Minibinder mutations against a Prevotellaceae YafQ family toxin

The starting design was a 63-residue minibinder with five strands, whose sheet lay across the helices of the target, a type II toxin-antitoxin system YafQ family toxin from Prevotellaceae. All structures and binding effects described here were computed, and none was measured.

Target sequence: MELKVTTQFKKDLKRYKHHVNLMNSLEIVLCRLQEEGEVAPEYLPHPLRGDYKDCMECHVMDDFLLIWFDKSEPVIKLLRLGSHAELFGKGKKK

Starting design: MKIEKSYVVSPDGDTVIIFERDPDGDIVKVSIFRFDEDGVTIYTVESDKNGTYKRYIKLTVIN

Predicted complex (target, then binder):
């Protein structure tokens, strides 16, 4: 699989470049996405609805989510990386 | 007794290197995140009793 990113994802990643545990876990998740096109079950991958229709989400680690679009094989588009509050923030109560 | 993690960031902020060390102080994993105009690259070198393993991830910006 080829991993493409939005400019927003690049900004998200840069924001967290000092978060070493997040960066380590993310490297593991992205490696398997590139090699196998899927995320390991322990990261709890699942489809999203609404504004993120056709997108997947996983929990990279506590409170940090990765969102990607996977309907364009052999390309996976990474869309967002961040906390639940940051990505789904104000106006969302769940 | 446990894996120790440390990191450095280049002066321009575009390179992050993460080190993992075993309890004896030997480096067992190095991960390099490089941000450039075209995206992000991630190089990882990891060692265990069976040898040294390298991984490369290329994240290309869509435009």

Binder strand 5 and the tail beyond it paired backbone to backbone with target L3 and V5. Nonpolar binder side chains covered target L13, V20, M23 and L30. Binder K29 and R55 formed salt bridges with target E27, and binder D14 formed one with target K14. All mutations were made in the binder, each set on the best design so far and compared with it.

Design 1. F35L/E37Q/R55F made computed binding go down sharply. Binder F35 had spanned target L13, K14 and K17, whereas the smaller leucine reached only K14. F55 lay against target E27 and C31 but had no charge to sustain the arginine's salt bridge, and a backbone hydrogen bond to target L3 also went. Position 37 only grazed target K10 either way. Lost coverage and charge pairing plausibly contributed, and the starting design was retained.

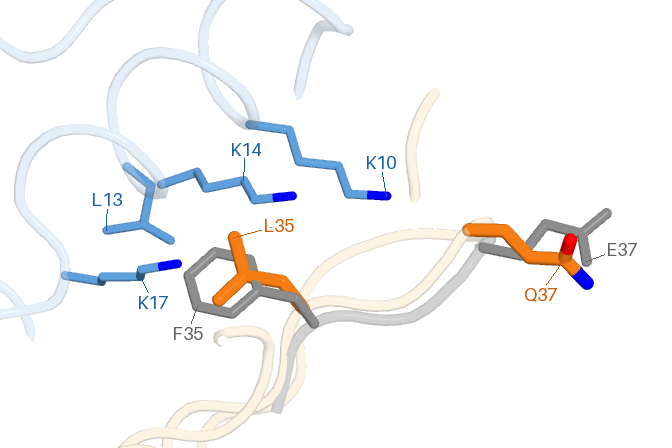
F35L and E37Q near target K10, L13, K14 and K17, with old side chains in gray, new ones in orange and target residues in blue. These views use one predicted model apiece and draw its polar contacts as dashes; the text goes by what most predictions agree on, which may be fewer bonds.

Design 2. V9A/G13A/D14T/V40Q was predicted to be strongly deleterious. No reliable bound arrangement emerged, so there were no new contacts to examine. Previously, binder V9 had brushed target H18, the G13 backbone had hydrogen-bonded to target K17, D14 had paired with target K14, and V40 had rested on target L13. The cause could not be traced to one mutation, and all were dropped.

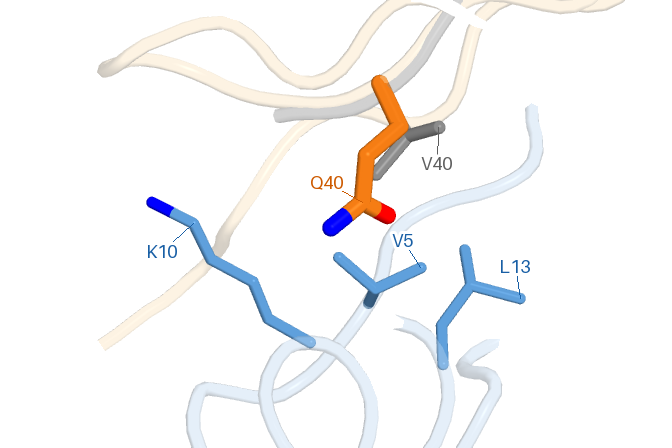
V40Q with target V5, K10 and L13.

Design 3. With F33Y/R55L/I62V, predicted affinity fell. Binder Y33 stayed on target M23 and added a hydrogen bond to its backbone. However, L55 gave up the salt bridge to target E27, and the shorter V62 lost its packing on target V5 while keeping the backbone pairing. Hydrogen bonds to target L3 and Q34 also disappeared. A second loss with an uncharged position 55 hinted that the arginine mattered, without isolating it. The set was discarded.

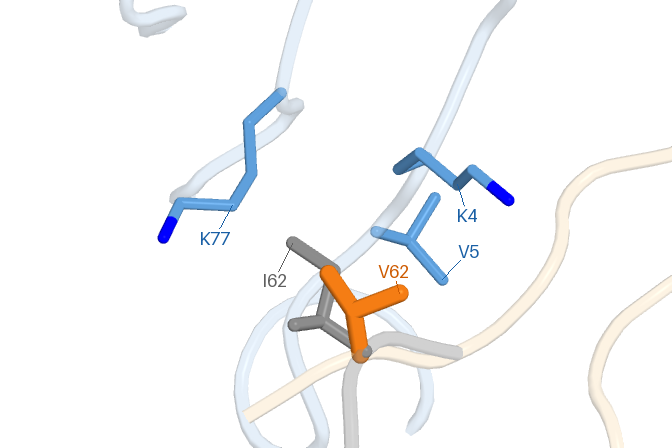
I62V with target K4, V5 and K77.

Design 4. I18L/F35L/E37Q/I57H was predicted to diminish binding. Binder L18 shifted from target V20 toward N24 while staying on M23, and L35 again reached only target K14. H57 hydrogen-bonded to target Q34 but left E27 and L30, which the isoleucine had covered. Hydrogen bonds to target N21 and N24 were lost too. Uncovering several nonpolar target residues may have outweighed the new polar contact. None of these mutations was kept.

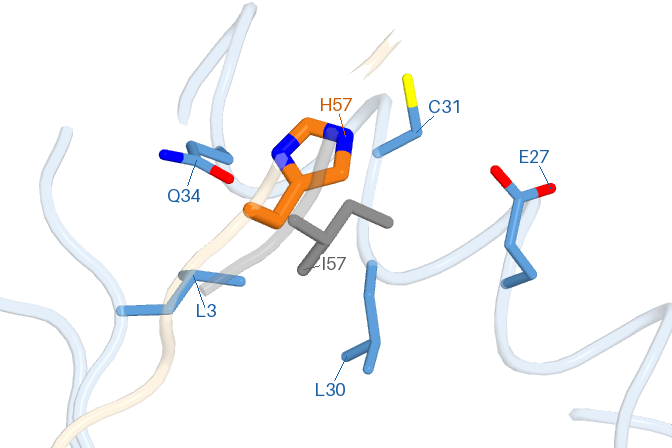
I57H with target L3, E27, L30, C31 and Q34.

Design 5. E37K was predicted to be neutral. Both side chains at this binder loop position made only glancing contact with target K10, which probably explained why reversing the charge mattered so little. E37 was retained.

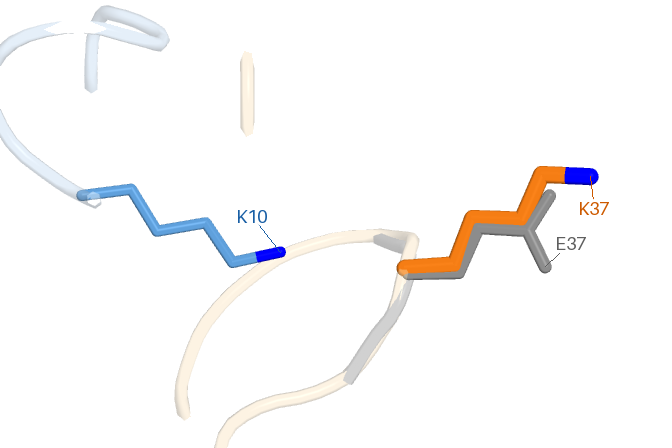
E37K beside target K10.

Design 6. D14M left computed binding about the same. The binder's salt bridge to target K14 disappeared, and methionine hardly reached that lysine. Exposed ion pairs compete with water and often contribute little, as seemed to be the case here. The mutation was not adopted.

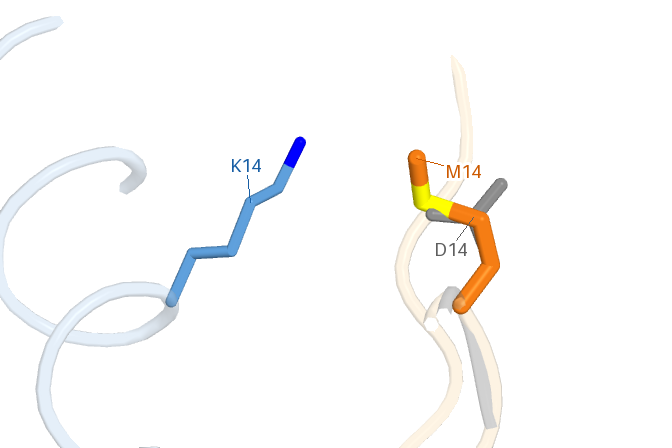
D14M beside target K14.

Design 7. K5L was predicted to boost binding. The lysine on binder strand 1 had hydrogen-bonded to target N21, while leucine nestled against V20, N21 and N24. Elsewhere, binder V9 settled on target H18 and K29 gained a hydrogen bond to target N24, though F35 slipped off target K17. Broader nonpolar coverage of this helix apparently outweighed one hydrogen bond. This became the best design so far.

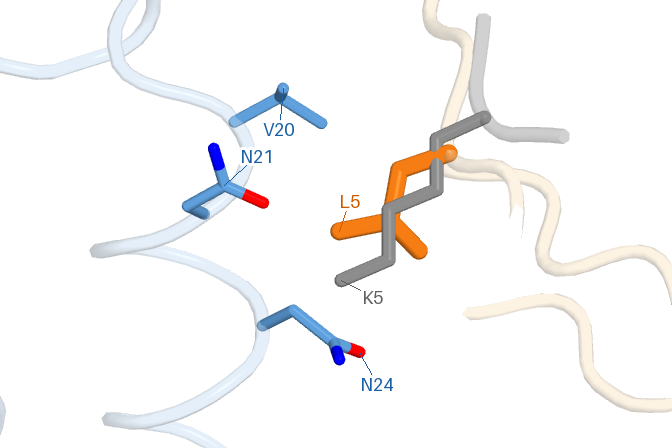
K5L with target V20, N21 and N24.

Design 8. L59M was predicted to be harmless, with no clear gain. Like leucine, the binder's methionine sat against target L3, V5 and L30, and it also reached L78. Binder I42 and T60 picked up contacts with target E27 and K4, respectively. The patch seemed to accept either nonpolar side chain, and L59 stayed.

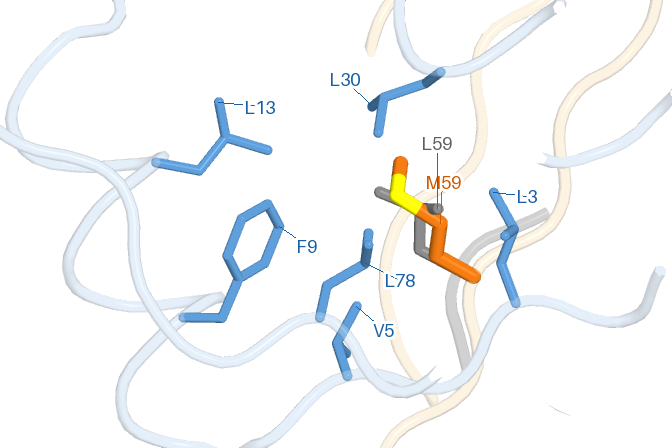
L59M among target L3, V5, F9, L13, L30 and L78.

Design 9. I3Y/Y7Q/V9I/Y56T made predicted affinity rise. Binder Q7 kept the tyrosine's packing on target H18 and V20 but hydrogen-bonded to the K17 backbone instead of H18. I9 lay on target H18 as valine had. Position 56 held target Q34 through its backbone both before and after, and position 3 had no lasting target contact. The redirected hydrogen bond may have helped, but such small contact changes did not settle the cause. All four mutations were carried forward.

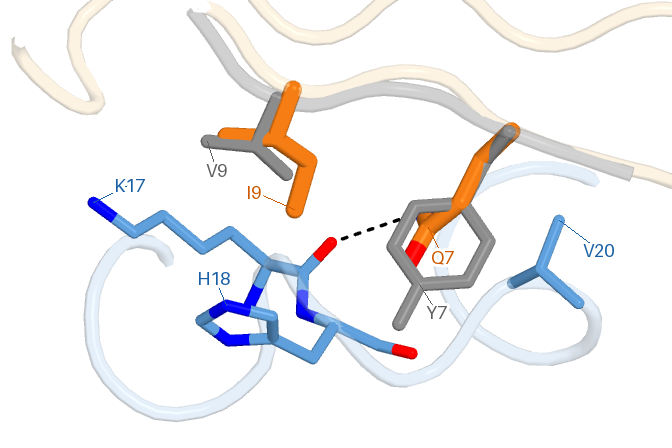
Y7Q and V9I with target K17, H18 and V20.

Design 10. E20L/G39K/T60P was predicted to be beneficial. Binder P60 rested against target K4 and kept the backbone hydrogen bond with V5, but lost the one with L3, consistent with proline's lack of an amide hydrogen. L20 had no stable contact where glutamate had brushed target N24, and K39, like glycine, only grazed target K10. Binder E37 gained a backbone hydrogen bond to target K10, V40 moved from target L13 onto K10, and V61 reached target T7, while L59 left target L30. A stiffer strand end or closer fit around target K10 could have contributed. This became the best design so far.

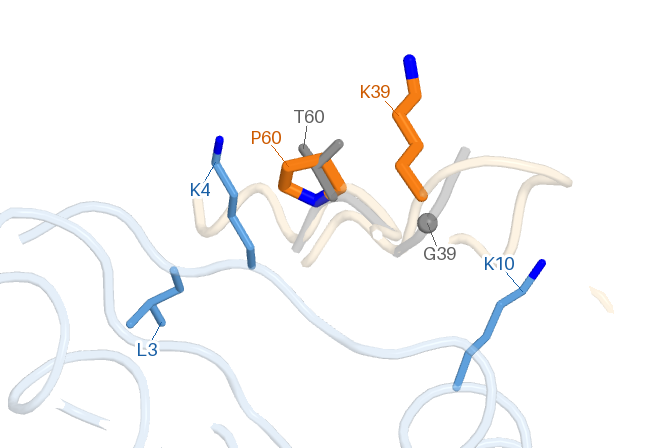
T60P and G39K with target L3, K4 and K10.

Design 11. Predicted affinity fell steeply with I18L/S31R/L59V. Where binder S31 had scarcely met target E27, arginine formed a salt bridge with it and a hydrogen bond to N24. Binder K29 lost those same interactions, so R31 seemed to displace an existing partner. L18 again left target V20, while V59 kept target L3 and V5 and added K4. The individual costs could not be separated, and the set was rejected.

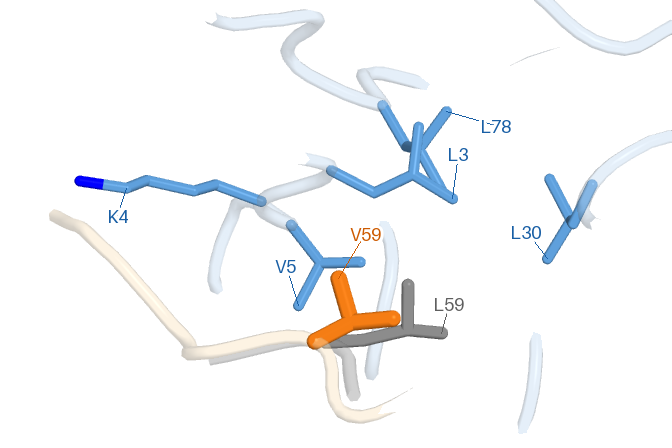
L59V with target L3, K4, V5, L30 and L78.

Design 12. V61L was predicted to be neutral. The binder's leucine kept target V5 and K10 but lost T7, and binder V40 regained target L13. The extra bulk appeared only to redistribute the packing, so V61 remained.

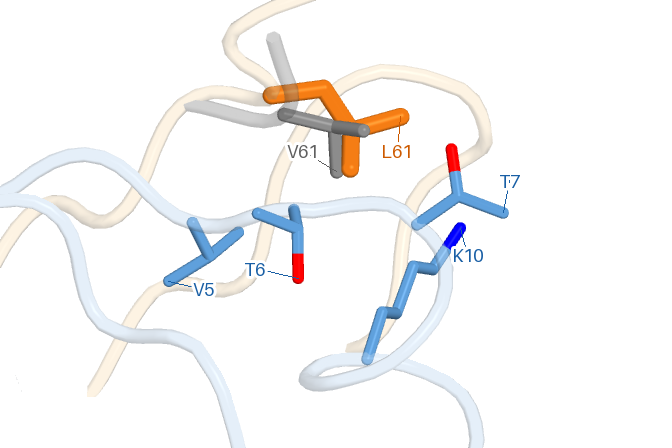
V61L with target V5, T6, T7 and K10.

Design 13. Computed binding hardly moved with S31I/F33Y/L59M. Binder I31 leaned on target N24 and E27, and M59 extended to target L30. Y33 added packing on target L13 and hydrogen bonds to the backbone of M23 and E27. Meanwhile, binder V61 came away from target T7 and K10, perhaps offsetting these additions. The mutations were not carried forward.

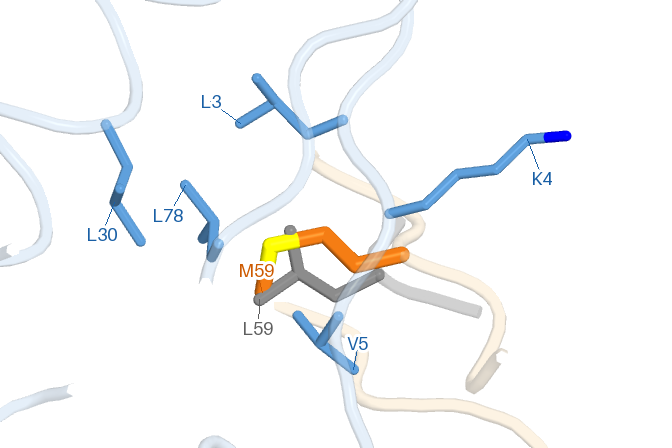
L59M with target L3, K4, V5, L30 and L78.

Design 14. L5V/S31N/F33L/I62P was predicted to be very harmful. Valine at binder position 5 touched only target V20, giving up the leucine's reach to N21 and N24. P62 lost the backbone pairing with target V5 and the packing on K4 and K77. L33 stayed on target M23 and N31 met target E27, while binder I18 lost target V20 and I9 lost target K17. Loosening both the helix contact and the strand pairing was a likely explanation, though no mutation was isolated. The design was dropped.

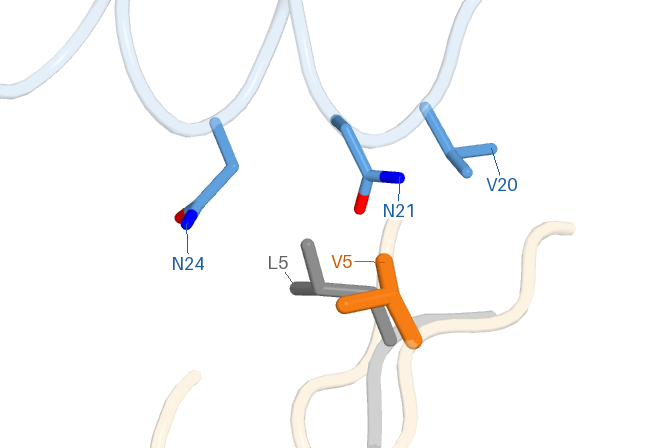
L5V with target V20, N21 and N24.

Design 15. K58R/L59M/V61L left predicted affinity essentially unchanged. Binder position 58 merely skimmed target L3 and Q34 with either basic residue. M59 added target L30, but L61 kept only target V5, losing T7 and K10, and binder P60 came off target K4. These conservative swaps seemed to balance out and were not kept.

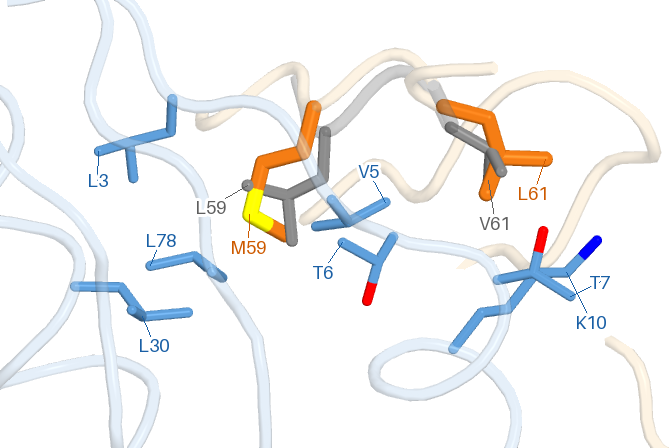
L59M and V61L with target L3, V5, T7, K10, L30 and L78.

Design 16. F33Y alone was predicted to be neutral. The binder's ring stayed on target M23 and reached L13, and the tyrosine hydrogen-bonded to the backbone of target M23 and E27. The cost of removing water from its hydroxyl may have cancelled the benefit of those bonds. F33 was retained.

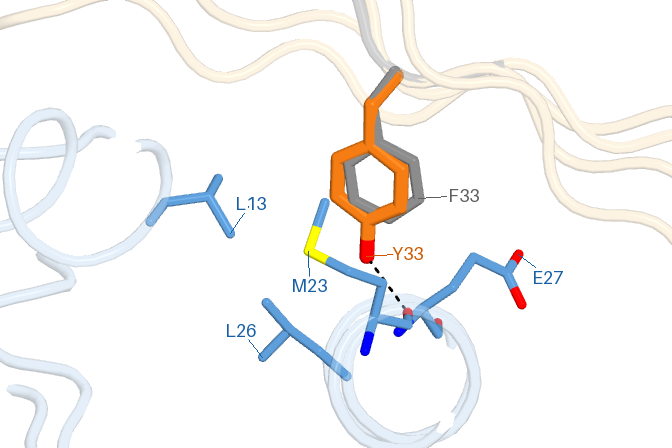
F33Y with target L13, M23, L26 and E27.

Design 17. Computed binding went down markedly with I18H/E37D/K39V. Binder H18 touched target V20 and M23 just as isoleucine had, and D37 preserved the backbone hydrogen bond to target K10. V39 lost the lysine's faint contact with target K10, and binder I9 left target K17. These changes did little to explain so large a drop, although a polar imidazole may have suited the nonpolar patch poorly. The set was discarded.

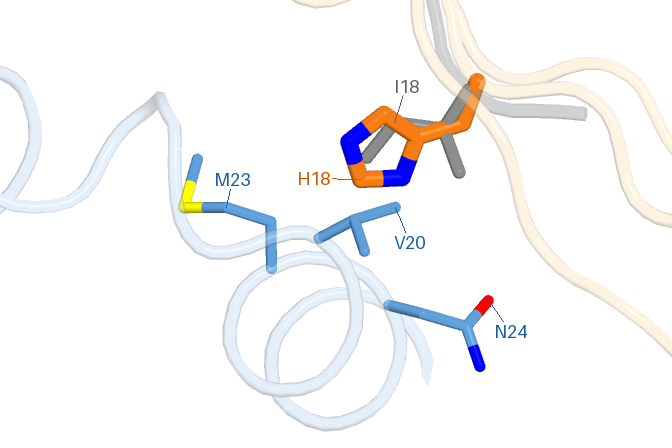
I18H with target V20, M23 and N24.

Design 18. L59M, tried alone on the newer background, was again predicted to be neutral. Methionine added target L30 to L3 and V5. Binder F35 gained target K10 and I57 gained target Q34, but V61 lost target T7 and K10. The exchange appeared to be even, and L59 was kept.

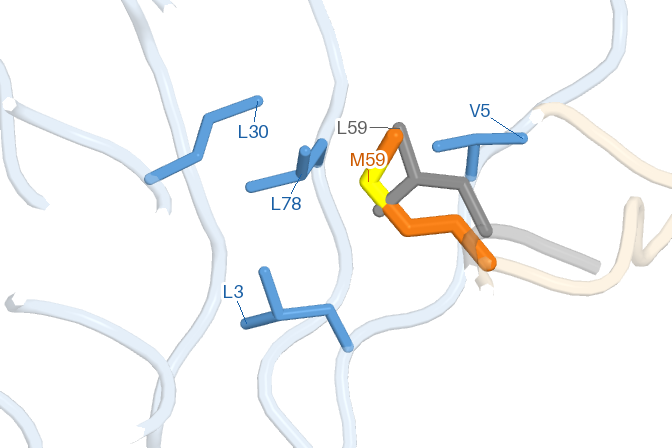
L59M with target L3, V5, L30 and L78.

Design 19. D36S made no appreciable difference to computed binding. Binder position 36 hydrogen-bonded to target K10 through its backbone in both versions, which presumably made the side chain's charge dispensable. The mutation was not adopted.

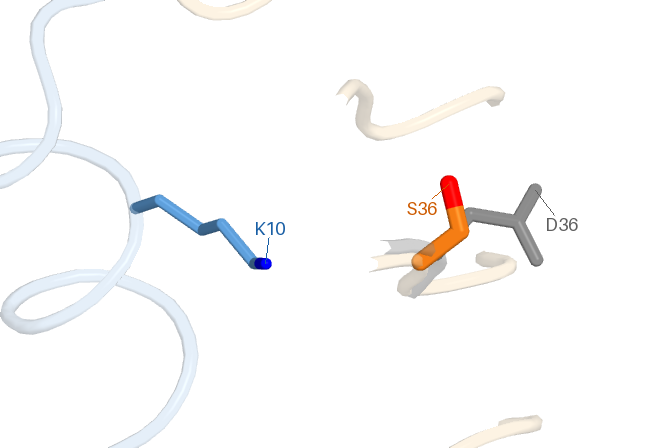
D36S beside target K10.

The best design overall was design 10, which carried I3Y/K5L/Y7Q/V9I/E20L/G39K/Y56T/T60P. Its modelled interface was confident, and its predicted affinity was far higher than that of the starting design.

Final design: MKYELSQVISPDGDTVIIFLRDPDGDIVKVSIFRFDEDKVTIYTVESDKNGTYKRTIKLPVIN

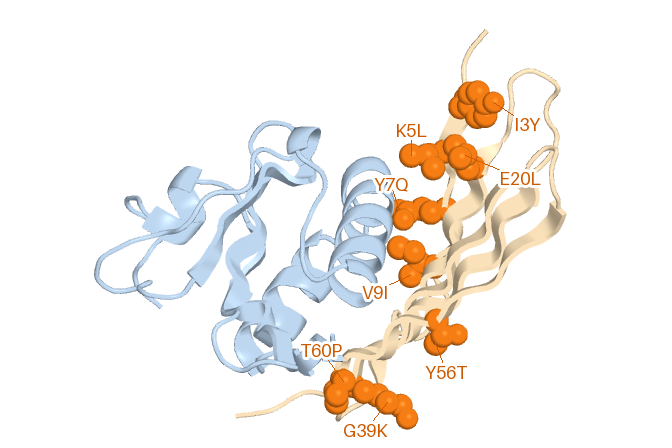
The final complex, with the target in pale blue, the binder in pale orange and the side chains that differ from the start as orange spheres.

The predictions favored nonpolar coverage of the target helix around V20 and M23. Leucine at binder position 5 was the only mutation shown to help on its own, supported by I18 and an aromatic ring at 33. Binder Q7 and I9 covered target K17 and H18, and F35 covered target L13 and K14. Along the target's edge strand, the predictions favored backbone pairing with V5 through binder P60 and I62, with nonpolar residues nearby: isoleucine at 57, leucine or methionine at 59, and valine or leucine at 61. Target E27 was served by the positive charges of binder K29 and R55 and a hydrogen bond from T44.

Computed binding went down in designs that replaced binder I18, shrank F35, removed the charge at 55, put a competing arginine at 31, shortened L5 or replaced I62. Those changes always came with others, so each remained only a suspected liability. The single charge changes at binder loop and strand-end positions 14, 36 and 37 mattered little, and extra contacts from Y33 or M59 brought no predicted gain.